A lone tryptophan, set in a helix and surrounded by both nonpolar and acidic side chains, marks the binding site on this target, a DUF2555 domain-containing protein from Prochlorococcus. The binder is a 91-residue helical miniprotein. All structures and binding effects described here are computational estimates that await experimental confirmation.

Target sequence: MKFISENQISAELVNSFDEEMTIELAKRLEEDNYNTPFDGLKDWHLLRALAINRPELTTNYIHLLDQEPFDEN

Starting binder sequence: SPLSLEEQYRQLYLKIKALILEEAEEVEDPSLLFSREHLRRLRKKVKKLVKRYARENGISSEYLRDYFDFARYLIFRILRRAKREREERQQ

Folding the sequences together gives this model.
């Protein structure tokens, strides 16, 4: 089993994304038919990384992301 | 020996889901499920639950961020599904 963390999303993976791949990612998150919560969390982290580093790909999918972070304390 | 990491996340998922669904039932208007006030209140309660879970299971502070990330995702996912289901019942 792997850690559920955004630090497993590499710059190479993010840079490899195109519009079609992003549409499919967003569709999976929208449909929410994942077998486990871990599978959904991984896609969610990837979309979040794309929104930060490739915002041109994610303009239409911001509604799938949480807008405010938690305080850690 | 203590729970595996997968078992911890599964257990935490069930606890967070129950809390979110219980709090969502207190909001009569589904358009208010994502209101600033409701989200602030819910995040505070979920944060407290995650901190208590980590303390009770000996989760070191270096992993606490992963638990908060999981909780943040769950709030969004579960509320979005709850809102959709309530709106469908009203049609």
């Amino acid at each position: 089993m792997k850690f559920i963390s955004e630090n497993q999303i590499s710059a190479e993976l993010v840079n490899s994304f195109d519009e079609e791949m992003t549409i499919e990612l967003a569709k999976r998150l929208e449909e929410d038919n994942y077998n486990t919560p871990f599978d959904g969390l991984k896609d969610w982290h990837l979309l979040r990384a794309l929104a930060i580093n490739r915002p041109e790909l994610t303009t239409n999918y911001i509604h799938l992301l949480d807008q405010e972070p938690f305080d850690e304390n | 020996s203590p729970l595996s990491l997968e078992e911890q996340y599964r257990q935490l998922y069930l606890k967070i889901k129950a809390l979110i669904l219980e709090e969502a039932e207190e909001v009569e208007d589904p358009s208010l499920l994502f209101s600033r006030e409701h989200l602030r209140r819910l995040r505070k309660k979920v944060k407290k639950l995650v901190k208590r879970y980590a303390r009770e299971n000996g989760i070191s502070s270096e992993y606490l961020r992963d638990y908060f990330d999981f909780a943040r995702y769950l709030i969004f996912r579960i509320l979005r599904r709850a809102k959709r289901e309530r709106e469908e019942r009203q049609q």

The binder's first helix lies against the target's N-terminus, Pro37 and Phe38. Its second meets the target's acidic C-terminal tail, and its third crosses the tryptophan, Trp44. Each mutant is built on the running best, initially the starting design, and compared with it.

## Mutant 1: positions 5, 68 and 75

Taken together, leucine 5 to phenylalanine, phenylalanine 68 to leucine and isoleucine 75 to serine are predicted to leave binding about as tight as before. The new ring at position 5 reaches target Lys2 as well as Phe3. Binder Leu68 keeps target Phe70 but loses Glu72, and the small, polar Ser75 lets go of target Phe70. Gains and losses may cancel, and the starting design remains the running best.

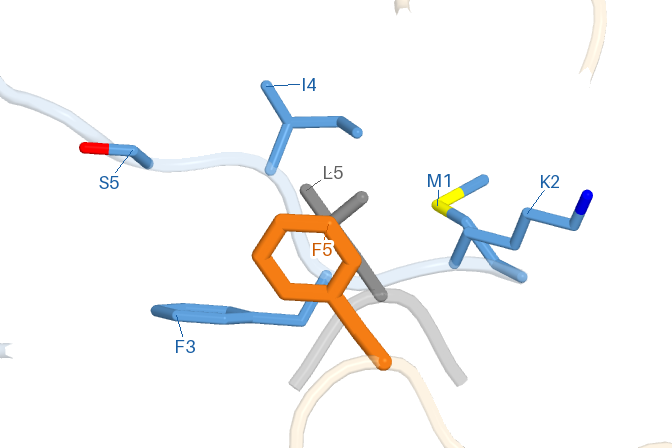
Leucine 5 to phenylalanine near target Lys2 and Phe3, with the old side chain gray, the new one orange and target residues blue. Each close-up shows one of several predicted models, with close polar atoms joined by dashes; the text goes by what most predictions agree on, which may be fewer bonds.

## Mutant 2: position 72

With arginine 72 to aspartate, predicted affinity falls. Binder Arg72 rests against target Trp44 and Asp66, albeit near the like charge of Arg48. The mutant cannot be placed reliably, so its contacts are unknown. A short, negative side chain plausibly covers the tryptophan poorly and repels the acidic tail. The arginine stays.

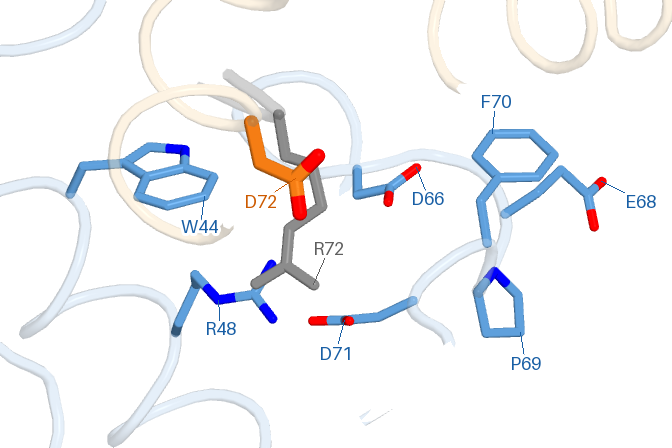
Arginine 72 to aspartate, with target Trp44, Arg48 and Asp66.

## Mutant 3: positions 72, 76 and 80

When introduced together, arginine 72 to aspartate, phenylalanine 76 to tyrosine and arginine 80 to lysine impair predicted binding. In the running best, binder Phe76 grazes target His63, Leu64 and Leu65, and binder Arg80 forms a salt bridge with target Glu30. The mutant's placement is uncertain, and it is set aside. Since Asp72 is unfavorable by itself, little can be inferred about its companions.

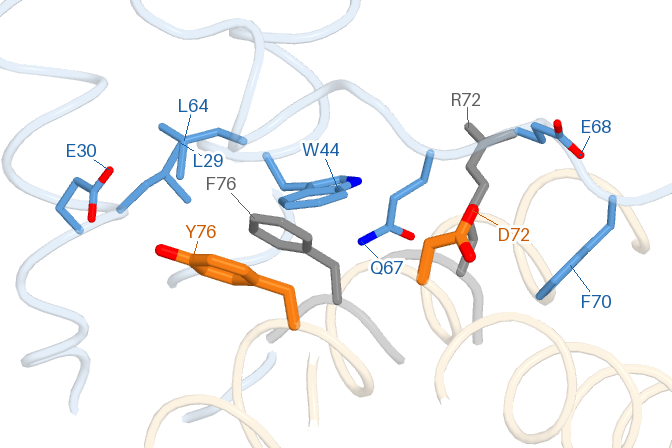
Arginine 72 to aspartate and phenylalanine 76 to tyrosine, with target Glu30, Trp44 and Leu64.

## Mutant 4: position 76

Phenylalanine 76 to leucine leaves the modelled strength of the interaction about the same. Where the ring only skims the surface, leucine settles against target Trp44, Leu65 and Asp66. Binder Lys47 gains a salt bridge to target Asp71, while binder Arg80 loses its bridge to Glu30. The exchange may simply balance out, and the leucine is not kept.

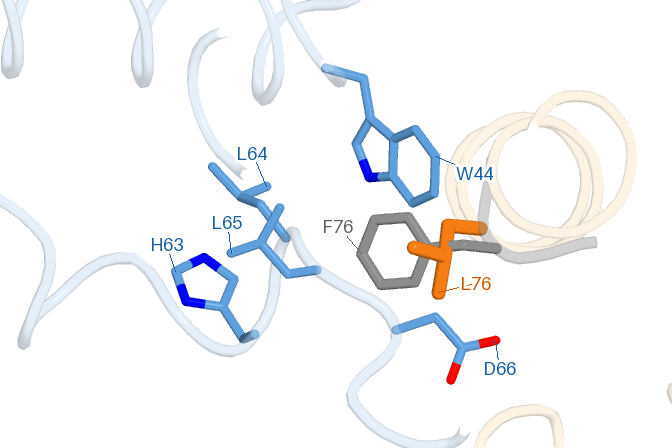
Phenylalanine 76 to leucine, with target Trp44, Leu65 and Asp66.

## Mutant 5: position 66

For aspartate 66 to glutamate, the predicted effect is neutral. The binder's aspartate brushes target Phe3, Ile4 and Ser5, and the glutamate brushes only Phe3. Lengthening the side chain preserves its charge without finding it a partner, and the running best stands.

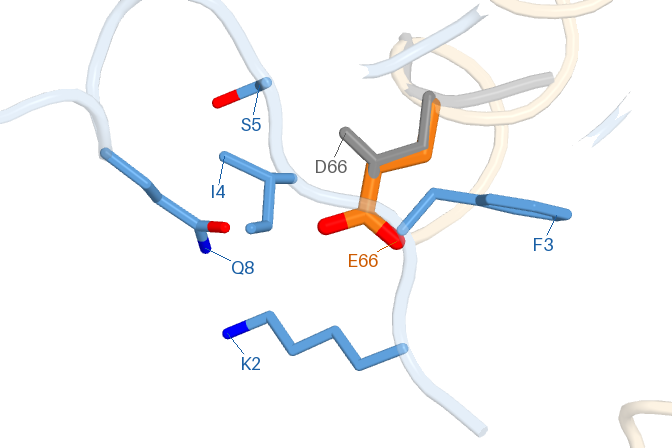
Aspartate 66 to glutamate, with target Phe3, Ile4 and Ser5.

## Mutant 6: positions 43, 68 and 72

The mutant combining arginine 43 to tyrosine, phenylalanine 68 to leucine and arginine 72 to glutamine is expected to bind less tightly. Binder Arg43 normally forms salt bridges with target Asp66 and Glu68, while binder Phe68 lies against target Phe70, and Arg72 against Trp44. No dependable complex emerges, and the mutant is dropped. Removing positive charges beside the acidic tail is a likely cause, though neither arginine is tested alone here.

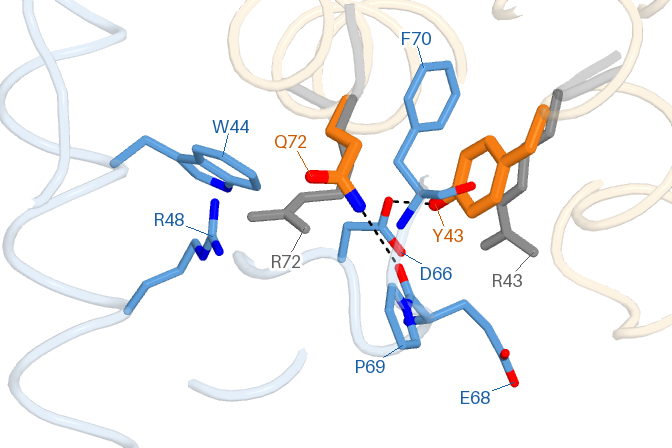
Arginine 72 to glutamine and arginine 43 to tyrosine, with target Trp44, Asp66 and Glu68.

## Mutant 7: position 63

With tyrosine 63 to leucine, predicted affinity holds about level. Neither side chain at this loop position touches the target consistently. Elsewhere, binder Phe70 replaces Leu5 against target Phe3, and binder Ala71 meets target Phe70. These shifts bring no evident advantage, and the tyrosine remains.

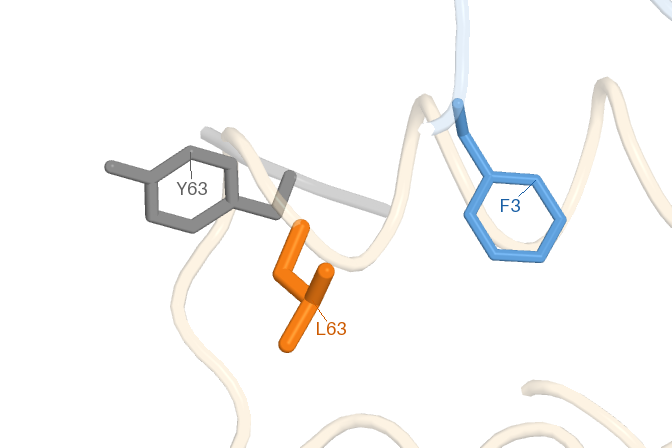
Tyrosine 63 to leucine, with target Phe3.

## Mutant 8: position 10

When introduced into the first helix, arginine 10 to tryptophan improves predicted binding. The arginine has no lasting partner, whereas the tryptophan lies against target Pro37 and Phe38. A broad aromatic ring suits proline and phenylalanine, and covering them probably outweighs the loss of the salt bridge between binder Arg43 and target Asp66. This mutant becomes the running best.

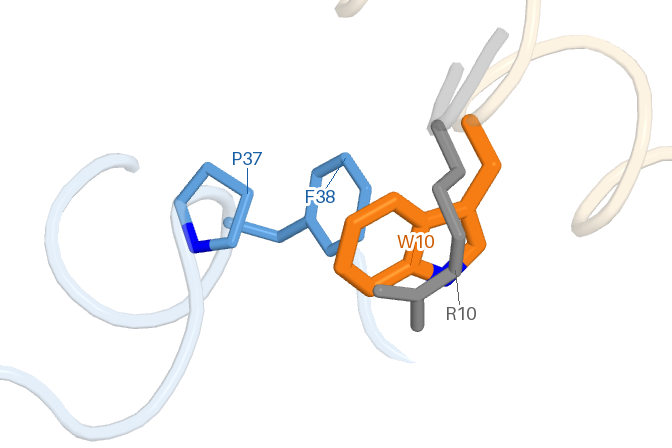
Arginine 10 to tryptophan, with target Pro37 and Phe38.

## Mutant 9: position 40

Arginine 40 to lysine leaves the computed interaction about as strong as before. The charge is conserved, and neither residue engages the target steadily. Binder Lys51 picks up a contact with target Asn73, to no apparent benefit, and the substitution is not retained.

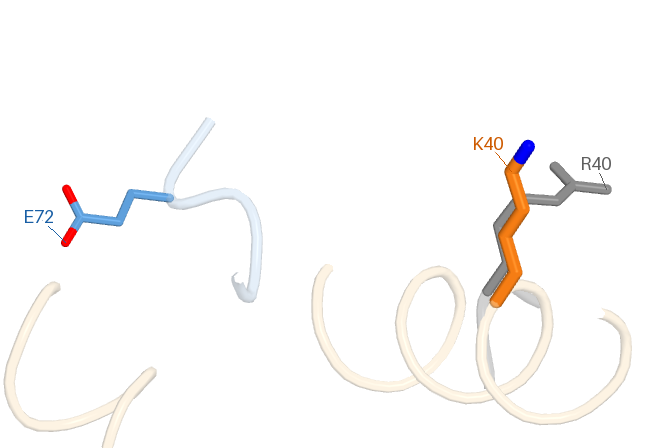
Arginine 40 to lysine, with target Glu72.

## Mutant 10: position 9

For tyrosine 9 to alanine, the prediction is favorable. In the running best the tyrosine touches target Phe3 and Phe38, and alanine keeps only Phe38. However, binder Glu6 now reaches target Phe3, Trp10 extends to target Thr36, and Arg43 regains its salt bridge to target Asp66. Removing a bulky ring beside the tryptophan may let the helix seat better. The alanine joins Trp10 in the running best.

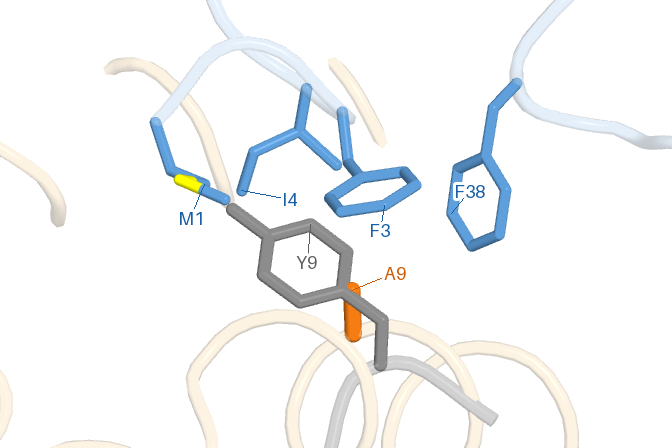
Tyrosine 9 to alanine, with target Phe3 and Phe38.

## Mutant 11: position 72

Taken alone, arginine 72 to lysine is predicted to bind about as tightly as the running best. The arginine now lies against target Trp44, Pro69 and Phe70, with a salt bridge and a backbone hydrogen bond to target Asp66. Lysine still touches Trp44, Asp66 and Phe70, but hydrogen-bonds to the backbone of target Glu68. Binder Leu5 and Asp69 lose target Met1 and His45, respectively. Set beside the aspartate result, this suggests that a long, positive side chain is what suits the position. Arginine is retained.

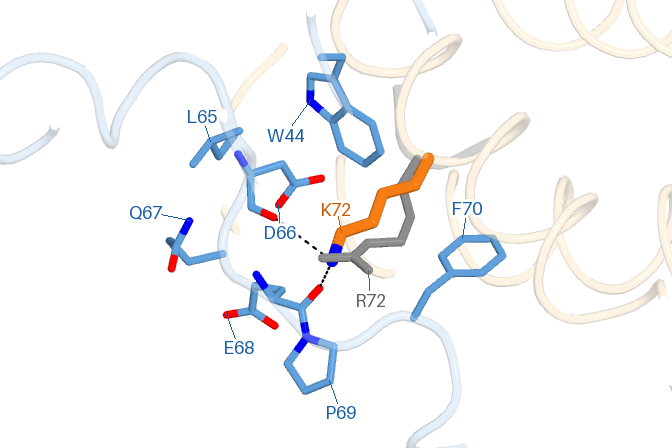
Arginine 72 to lysine, with target Trp44, Asp66, Glu68 and Phe70.

## Mutant 12: positions 66, 76 and 77

With aspartate 66 to proline, phenylalanine 76 to methionine and arginine 77 to alanine, predicted affinity rises. Binder Pro66 keeps target Ser5 but loses Ile4. The flexible Met76 fits against target Leu65 and Asp66, where the phenylalanine has no steady hold in the running best. Binder Ala77 gives up the salt bridge to target Asp32 and only grazes that residue. The methionine's fit could contribute, but credit cannot be divided, and all three substitutions are carried forward.

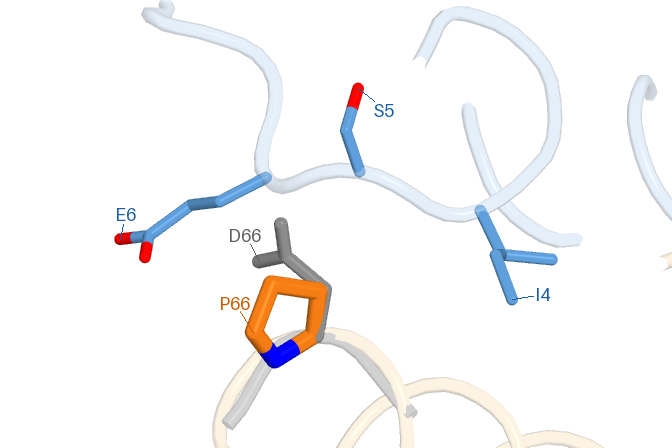
Aspartate 66 to proline, with target Ile4, Ser5 and Glu6.

## Mutant 13: position 73

When introduced into the third helix, tyrosine 73 to glutamine severely impairs predicted binding. The tyrosine spans target Gly40, Leu41 and Trp44, whereas glutamine reaches only Leu41 and Trp44. Because glycine has no side chain, it leaves room for a flat ring to lie close to the backbone, and a flexible, polar amide probably fills that space poorly. The tyrosine is kept.

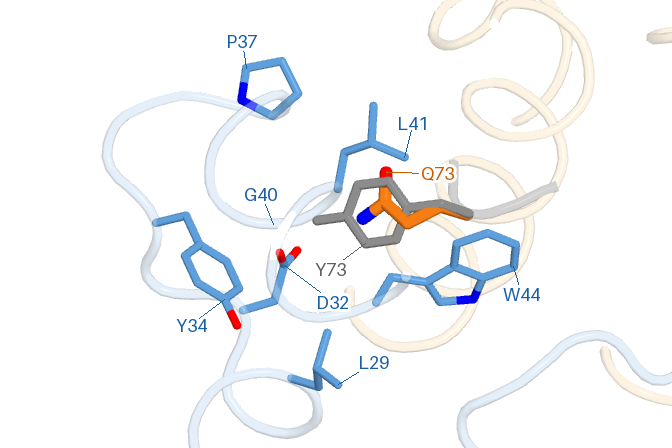
Tyrosine 73 to glutamine, with target Gly40, Leu41 and Trp44.

## Mutant 14: position 57

Asparagine 57 to histidine makes no clear difference to the modelled interaction. This position in the second helix has no regular contact with the target in either form, and the running best is unchanged.

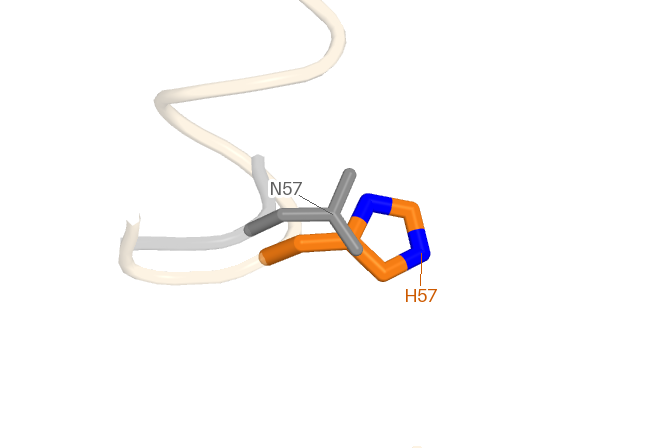
Asparagine 57 to histidine, with no target residue close enough to draw.

## Mutant 15: positions 10, 73 and 76

For tryptophan 10 to tyrosine, tyrosine 73 to leucine and methionine 76 to tyrosine, the prediction is strongly unfavorable. The original side chains cover the target from Thr36 to Phe38, around Trp44, and at Leu65 and Asp66, respectively. The mutant has no trustworthy bound arrangement and is discarded. Loss of the ring at position 73 would fit the glutamine result, but the other substitutions may share the responsibility.

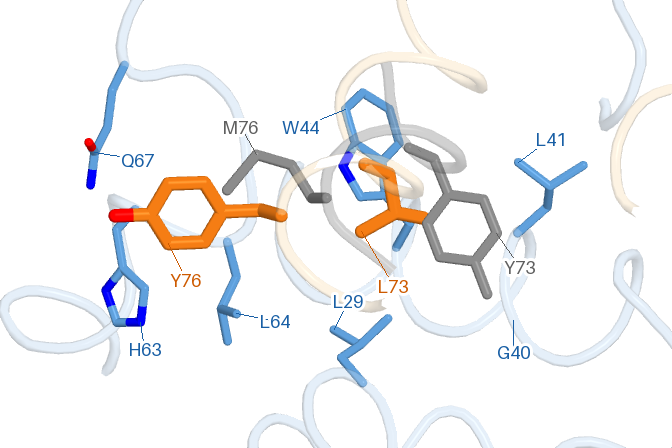
Tyrosine 73 to leucine and methionine 76 to tyrosine, with target Gly40, Leu41, Trp44 and Leu64.

## Mutant 16: position 11

The glutamine 11 to leucine mutant is expected to bind about as tightly as the running best. Although it adjoins binder Trp10, neither side chain holds a contact with the target, so the added hydrophobicity seems to have nothing to cover. Glutamine stays.

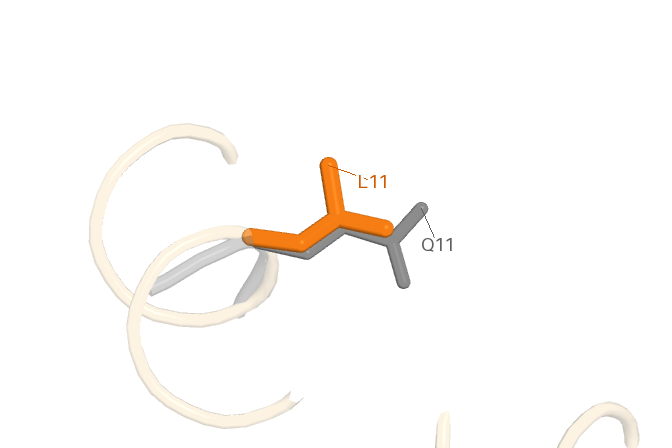
Glutamine 11 to leucine, with no target residue within drawing range.

## Mutant 17: position 90

With glutamine 90 to methionine, predicted affinity is essentially retained. The position lies at the far end of the third helix, clear of the target before and after, and the substitution is not adopted.

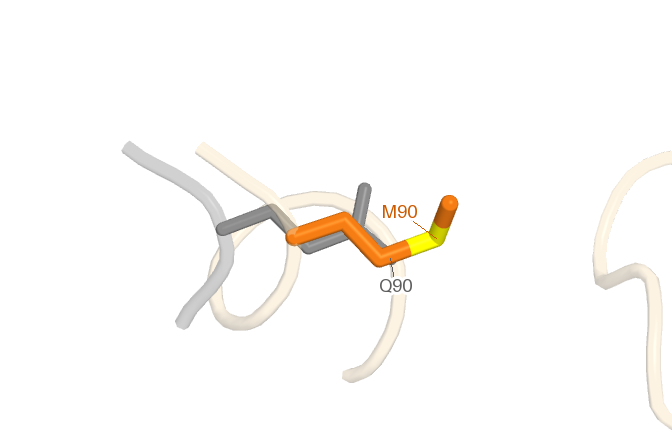
Glutamine 90 to methionine, with no target residue near enough to show.

## The resulting design

The best design overall is mutant 12, which differs from the start by Ala9, Trp10, Pro66, Met76 and Ala77. Its interface is modelled with confidence, and it is predicted to bind far better than the starting design.

Final binder sequence: SPLSLEEQAWQLYLKIKALILEEAEEVEDPSLLFSREHLRRLRKKVKKLVKRYARENGISSEYLRPYFDFARYLIMAILRRAKREREERQQ

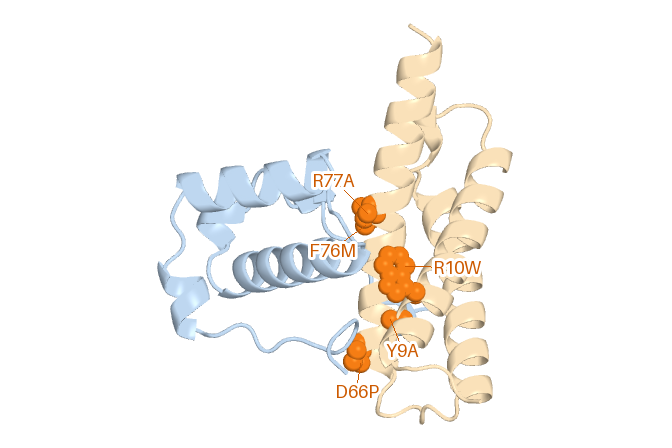
The final complex, with the target pale blue, the binder pale orange and side chains that differ from the start as orange spheres.

The predictions favor aromatic cover for the target's nonpolar patches: binder Tyr73 over Gly40, Leu41 and Trp44, and binder Trp10 over Thr36, Pro37 and Phe38, with a small neighbor at position 9. Binder position 72 suits arginine or lysine, which can lie along target Trp44 and hydrogen-bond to the tail. Methionine at position 76 fits against target Leu65 and Asp66, although its benefit appears only in combination with Pro66 and Ala77.

Other contacts in the final model are less directly tested. Binder Phe68 and Ile75 help enclose target Phe70, and binder Phe70 meets target Ile4, Phe38 and Leu41. Binder Arg43 and Arg81 form salt bridges with target Glu68 and Asp32, respectively, yet predicted binding improves in mutants that lose a salt bridge, so not every bridge is essential.

The predictions argue against an acid at position 72, against stripping positive charge from beside the target's tail, and against exchanging the ring of Tyr73 for a flexible, polar side chain. They show no gain from the substitutions tried at positions 11, 40, 57, 63 and 90, which do not steadily touch the target.